The target is the RNA polymerase sigma-E factor from Gammaproteobacteria.

Target sequence: MTTDNGPEENAAWLVQLKGGDQAAFSALVRRHHRALVALARAVVGENDAEEMVQQAWLKAYGAIATFEGRASLRTWLSRIVINEGRMWLRKQGREVSLDSLPETVDPLAARFDERGLWSAPPAQWHSDSPDALLMTAQLADCLERLLTGMPGNQRALLEMRDTDGLPFDEICNLLGLSASNARVLLHRARARLFGLVDHYQETGEC

Starting minibinder sequence: SDDDELLEAIKEFVERRGKRLKLTDEQKAAHRFILKSRMPKPGKYASLLYRSIGGAKMQPEEYDEILEEYREFMEERAAR

Modelled complex:
Amino acid sequence: MTTDNGPEENAAWLVQLKGGDQAAFSALVRRHHRALVALARAVVGENDAEEMVQQAWLKAYGAIATFEGRASLRTWLSRIVINEGRMWLRKQGREVSLDSLPETVDPLAARFDERGLWSAPPAQWHSDSPDALLMTAQLADCLERLLTGMPGNQRALLEMRDTDGLPFDEICNLLGLSASNARVLLHRARARLFGLVDHYQETGEC
Amino acid sequence: SDDDELLEAIKEFVERRGKRLKLTDEQKAAHRFILKSRMPKPGKYASLLYRSIGGAKMQPEEYDEILEEYREFMEERAAR
């Protein structure tokens, strides 16, 4: 599990980074930029994500000397992106997050149990034959369209947990969600993914 | 190739952990999906799909434990 530039390099490289070394900061950007843009798309939408991430990088540049190493650099950067994105929306008069669930109503899908684990996953996903299932250019385009339309917290959970592999409790803290609510939202995001793939497997279309 | 070496390491890890914990075939498949999500691949969404499949079959705490144990396994294997 490498969320930074590798364990040994991270120690020496981190000293250079916090000391203001320009090459170390450029390497940080190259390593994390794509993942942070994906997170930004969940927070502010497709059209504003890259511009907002530029602002987040400026904030990170000014703050990197204060990085204390209590969390990974990826988690620390994710905090900056989420905070900058929420400020971005407020400056534009937009409301933060529209994918909140009523706390009193949390219907469990038939395919998930009360803790949010699959009780009846799609049958073809038990196969060890991944190539035919996973990677056509057409399916990738379908997935991108799905993610574009996904509610912000669900998309952010999916990107941070399933794409980037951040620890679940850190994601809950980043998004300000209880573990219970985050599990529900993550399952809904996964259910949308699985529904798309099932539909695609049956019809060849999104 | 490097991908073949990683796939063999994944198989070895999952078989060892599966024997120790008496995992079902379904549980072992979920392990393989989670670990395959960390392989370098050209597909834009392959990691997402693999990790979503495997992650849906286990508690988040178990998922993180598997990744940590796999990291330790890979360090041991690299020292061979």

All structures and binding effects here are computed rather than measured, and they may be mistaken.

S52D, in binder helix 3, is predicted to impair binding severely. Ser52 hydrogen-bonds to target Asp162 and rests against target Phe194, whereas the mutant cannot be placed reliably. A carboxylate between another acid and an aromatic ring probably suffers both repulsion and loss of solvation. The starting design remains the baseline.

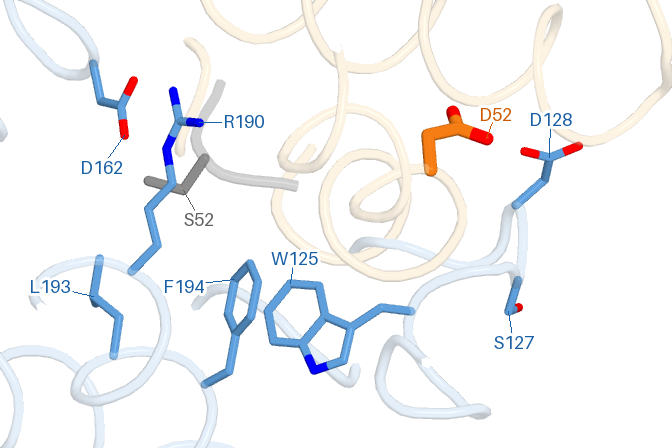
S52D laid onto the earlier pose, with the old side chain gray, the new one orange, and target residues including Asp162 and Phe194 blue. In every panel, a dashed line is a polar contact in that particular model; only those that persist from model to model count as bonds in the text.

Q59P, in the loop before binder helix 4, comes out ahead in the prediction. Gln59 only grazes target Arg115, Leu117 and Arg183, while proline settles against Leu117. That nonpolar contact, perhaps helped by a stiffer loop, seems to outweigh the packing lost by binder Phe33 and Lys57 on target Trp125 and Pro121. Q59P joins the baseline.

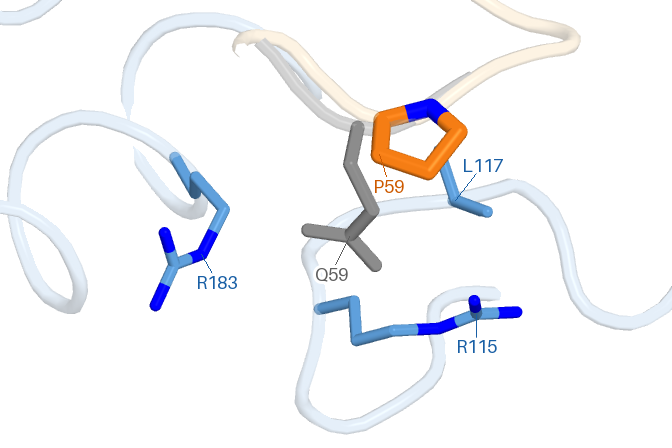
Q59P beside target Arg115, Leu117 and Arg183.

The helix 2 substitution R38D underperforms badly in silico. Binder Arg38 forms a salt bridge with target Asp4, and with aspartate in its place no dependable binding mode emerges. Reversing the charge likely turns an attraction into a repulsion.

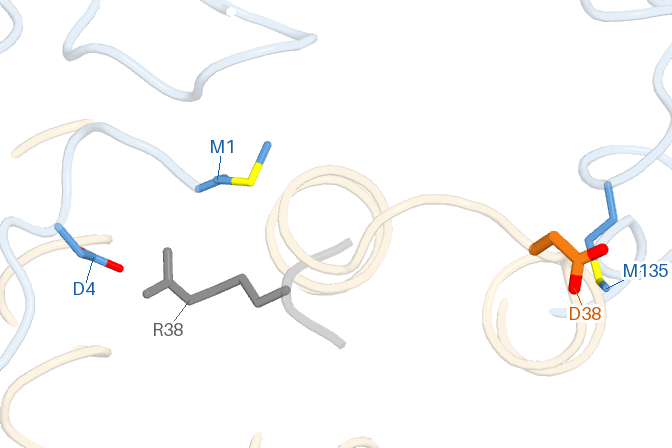
R38D laid onto the earlier pose, near target Met1, Asp4 and Met135.

F33E, also in helix 2, is predicted to destabilize the complex greatly. The binder's Phe33 ring lies against target Asp128, but the mutant finds no convincing fit. Presumably an acidic neighbor that accepts a neutral ring repels a second acid.

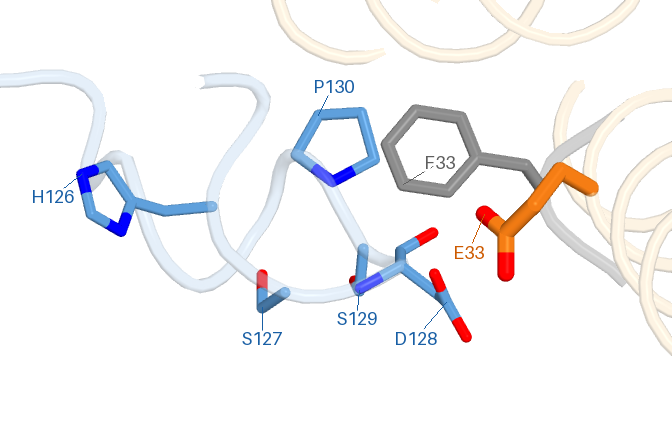
F33E alongside the target stretch from His126 to Pro130.

With R51G in helix 3, the binder is far superior by the score. Arg51 leans on target Asp162 and Gly165 and hydrogen-bonds to the Thr163 backbone; glycine scarcely reaches Asp162. The binder shifts, its Leu48 leaves Asp162, and its Arg38 now packs against target Asp164 and bonds to the backbone of Thr163 and Asp164. Removing a long side chain may let the binder seat better against this stretch. R51G is carried forward with Q59P.

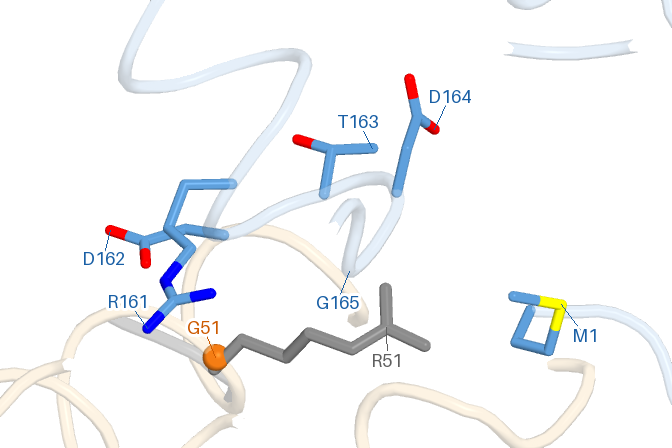
R51G with target Met1 and Arg161 through Gly165.

A56R, further along helix 3, falls far behind the new baseline in the prediction. Ala56 makes a main-chain hydrogen bond with target Trp118 and tucks its methyl against target Phe194. The arginine mutant has no trustworthy pose, suggesting that the two backbones approach too closely to admit so large a residue.

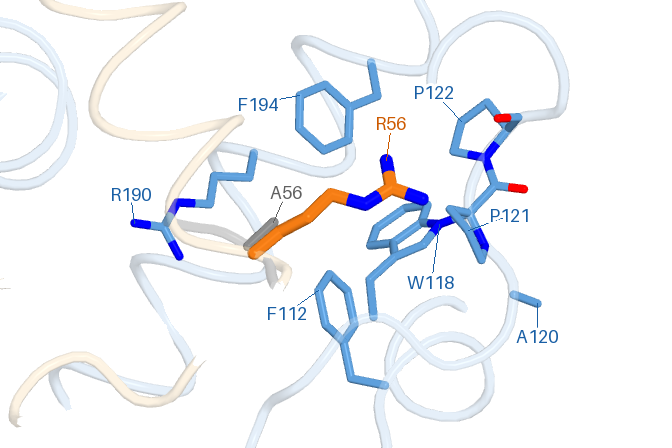
A56R laid onto the earlier pose, among target Trp118, Arg190 and Phe194.

A large loss of binding is predicted for L49Y, in the same helix. Leu49 sits among target Leu133, Met135 and Leu193. Tyrosine keeps Leu133 but trades the others for Leu134 and Val197, and the binder moves. Despite new contacts elsewhere, binder Arg38 loses target Asp164 and binder Ser52 loses target Phe194. The larger ring apparently fits only by displacing the rest of the interface.

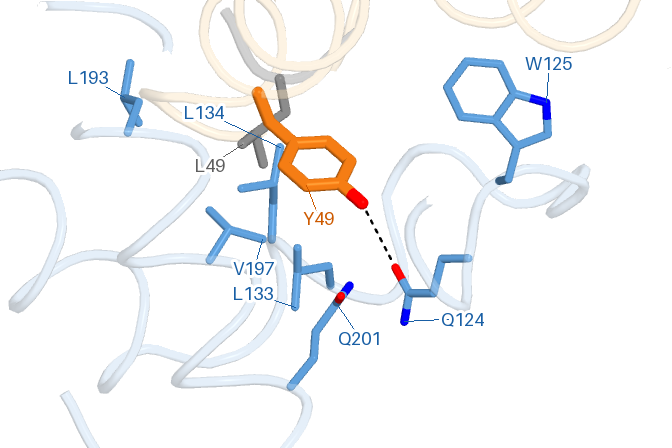
L49Y among target Leu133, Leu134, Leu193 and Val197.

S37A, in helix 2, outperforms the baseline in silico. Serine and alanine both merely brush target Asp162 and Thr163, and binder Arg38 loses its hydrogen bond to the target's Asp164 backbone, so the contacts do not explain the gain. Alanine's stronger helix preference may contribute. The baseline now carries S37A, R51G and Q59P.

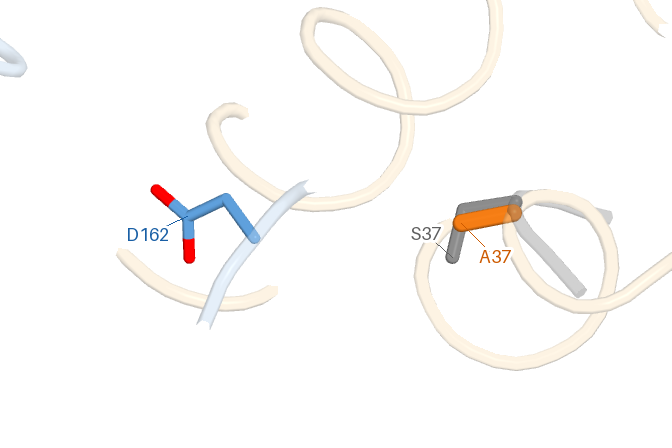
S37A next to target Asp162.

The helix 3 mutant L48F is markedly inferior by the score. Leu48 nestles among target Leu147, Leu158 and Leu193, and phenylalanine gives up Leu158. Binder Ser47 also loses target Thr163, while binder Lys44 comes near the like-charged target Arg41. This leucine cluster seems to select for shape as well as hydrophobicity, preferring a branched chain to a flat ring.

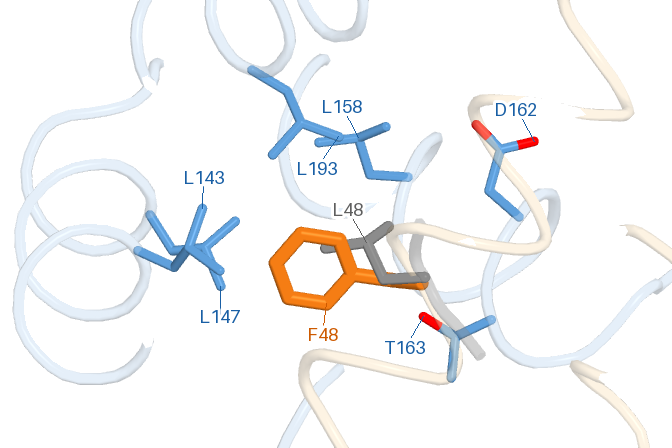
L48F surrounded by target Leu143, Leu147, Leu158 and Leu193.

F33Y leaves predicted binding essentially unchanged. In this baseline, Phe33 on helix 2 only skims target Trp125, Ser127 and Asp128. Tyrosine packs against Ser127 and hydrogen-bonds to the target backbone at Ser127 and Ser129, while binder Tyr50 gains a bond to target Asp131. Such bonds may do little more than replace those to water. The baseline keeps phenylalanine.

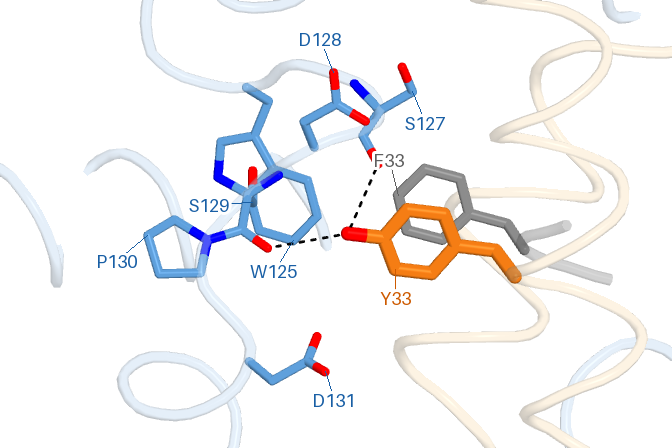
F33Y beside target Trp125, Ser127, Asp128 and Ser129.

K57Y, late in helix 3, is predicted to destabilize the complex severely. Lys57 has only glancing contact with target Leu117 and Trp125, yet the tyrosine mutant cannot be positioned with confidence. Those contacts hardly account for the result, though a rigid ring may lack room where a flexible lysine can bend away.

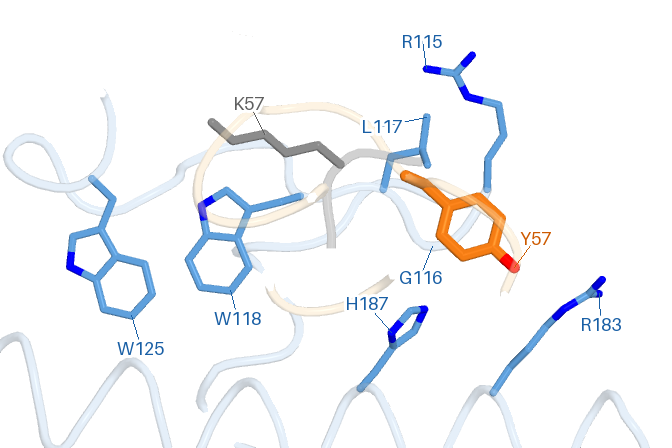
K57Y laid onto the earlier pose, near target Leu117, Trp118 and Trp125.

The prediction puts Y50K, in helix 3, far behind. Tyr50 lies against target Pro130, whereas lysine forms a salt bridge with target Asp131, as does binder Lys41. Meanwhile binder Arg38 and Tyr63 lose their hydrogen bonds to the target backbone at Thr163 and Arg161. The new charge pairs appear to be a poor exchange for the ring's packing and those bonds.

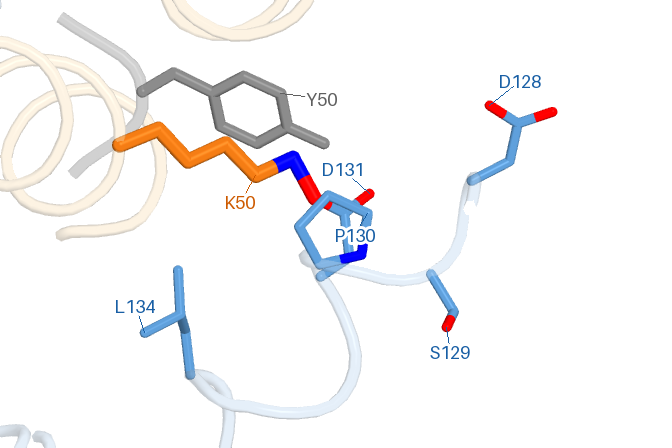
Y50K with target Pro130, Asp131 and Leu134.

S47P, early in helix 3, underperforms by a wide margin in silico. Both residues touch target Thr163, but elsewhere binder Arg38 and Asp64 lose hydrogen bonds to the target backbone, and binder Ala56 leaves target Phe194. Proline has no amide hydrogen and restricts the main chain, so it may distort the helix start in a way that new contacts at binder Tyr50 and Ile53 cannot offset.

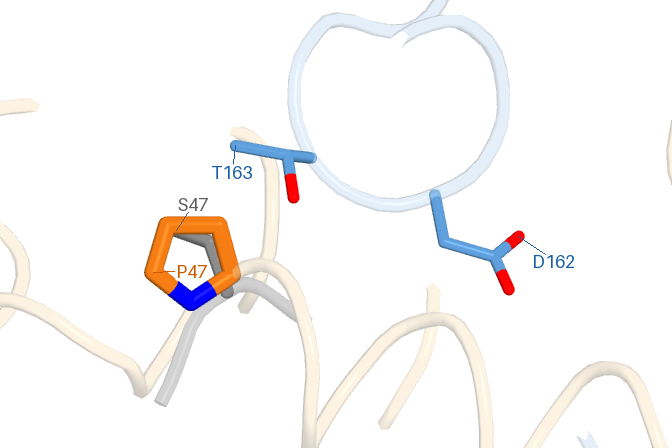
S47P against target Asp162 and Thr163.

In helix 4, D64Y is predicted to impair binding sharply. Asp64 forms a salt bridge with target Arg161, contacts Pro167 and hydrogen-bonds to the Phe168 backbone. Tyrosine retains only a faint contact with Arg161, and the pose changes, taking binder Pro60 off target Arg183. A short carboxylate seems well suited to serve the arginine and the backbone at once.

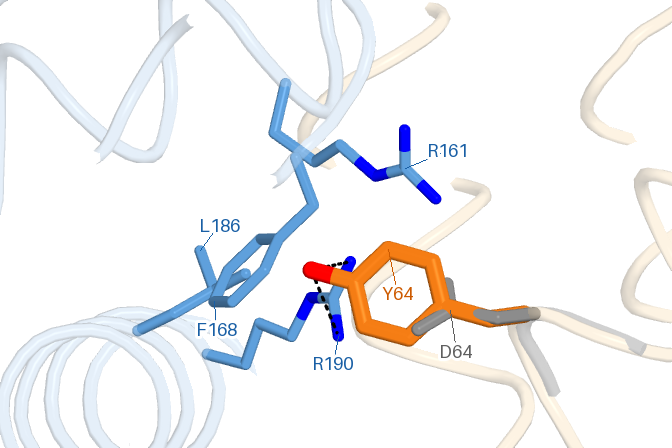
D64Y with the old binder laid onto the new pose, near target Arg161 and Phe168.

F33E, now made on the triple-substituted baseline, is again far inferior by the score. The ring's light contacts with target Trp125, Ser127 and Asp128 give way to a glutamate with no lasting partner. The binder repositions, its Arg38 trading target Thr163 for Arg161 and a salt bridge with Asp162, and its Ser52 losing packing against Asp162 and Phe194. Since tyrosine is tolerated here, repulsion from the acidic target loop is plausible, though loss of the ring could also matter.

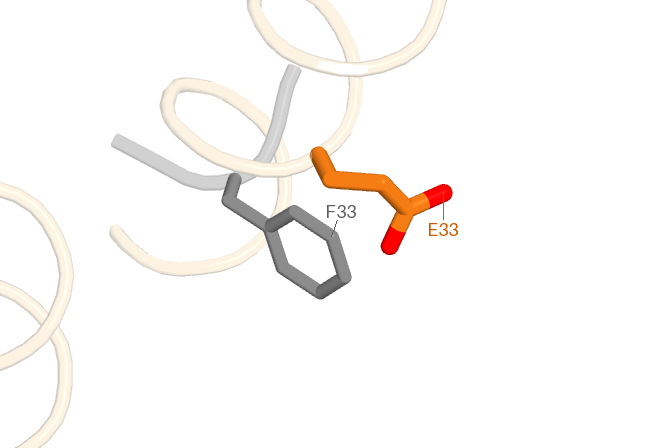
F33E with the old binder laid onto the new pose and no target residue close enough to draw.

L67F, in helix 4, comes out behind in the prediction. Leu67 rests on target Gly165, while phenylalanine makes no consistent contact with the target. The cost looks local, perhaps because the ring cannot lie against this loop as leucine does.

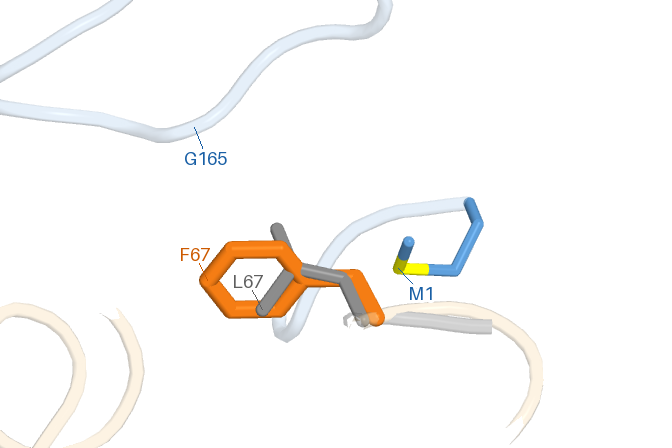
L67F near target Met1 and Gly165.

Y63A, one turn earlier, performs about level with the baseline in silico. Tyr63 lies along target Arg161 and hydrogen-bonds to its backbone, whereas alanine hardly reaches it. The ring appears dispensable, possibly because binder Pro60 and Asp64 also hold that arginine. The substitution is not carried forward.

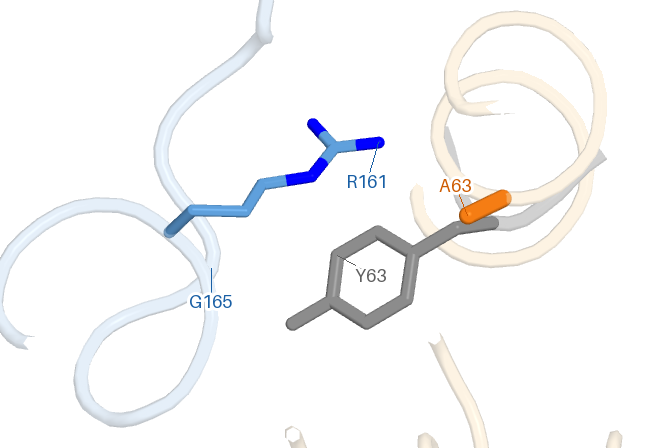
Y63A with target Arg161 and Gly165.

S52V, in helix 3, is predicted to leave the complex about as stable as before. Valine gives up serine's hydrogen bond to target Asp162, keeps the packing against Asp162 and Phe194, and adds target Arg190 and Leu193. Extra nonpolar contact probably compensates for the bond, which suggests that charge was the main trouble with S52D. Serine stays.

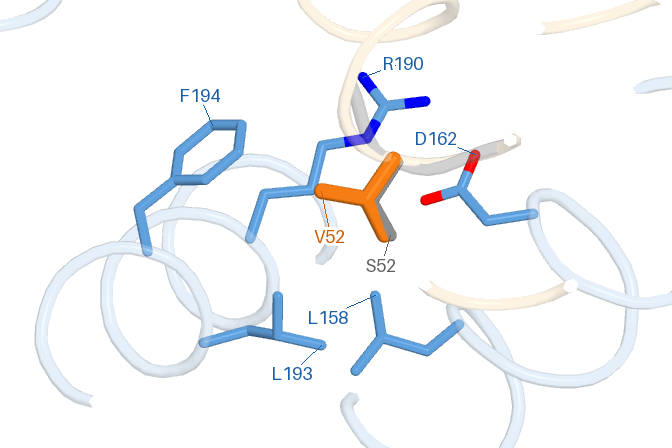
S52V among target Asp162, Arg190, Leu193 and Phe194.

The best design overall combines S37A, R51G and Q59P. It far outperforms the starting design in silico, and its interface is predicted with confidence.

Final sequence: SDDDELLEAIKEFVERRGKRLKLTDEQKAAHRFILKARMPKPGKYASLLYGSIGGAKMPPEEYDEILEEYREFMEERAAR

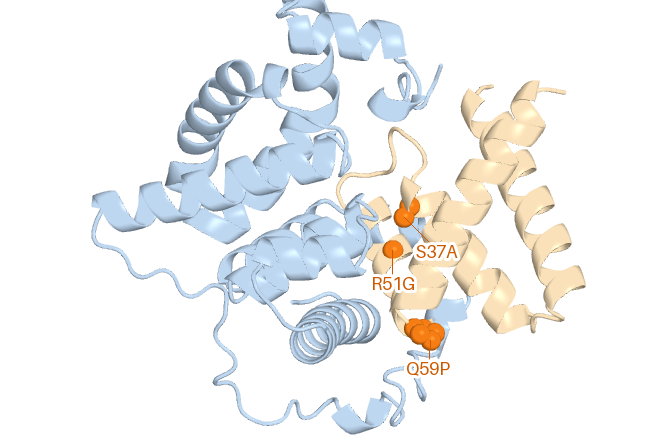
The whole final complex, with the target pale blue, the binder pale orange, and S37A, R51G and Q59P as orange spheres.

The predictions favor a binder that lays helix 3 closely against the target's hydrophobic helices. Binder Tyr45, just before that helix, covers target Leu143 and Leu147, though it was never varied. Leucine is preferred to the aromatics tried at binder positions 48 and 49, and tyrosine to lysine at 50, against target Pro130. Around these, small residues fare best: serine over proline at 47, glycine at 51, an uncharged serine or valine at 52, and alanine at 56, where the backbone pairs with target Trp118.

On the flanks, the predictions favor binder Arg38 facing the target's acidic Asp162 to Asp164 stretch, with alanine beside it at 37 and a neutral aromatic at 33. They also favor proline at 59 against target Leu117, aspartate at 64 for target Arg161 and the Phe168 backbone, and leucine at 67, while position 63 can do without its ring. They argue against acids at binder positions 33, 38 and 52, arginine at 56, and tyrosine at 57 or 64. A new hydrogen bond or salt bridge is no assurance of better predicted binding, particularly when contacts elsewhere are given up to make it.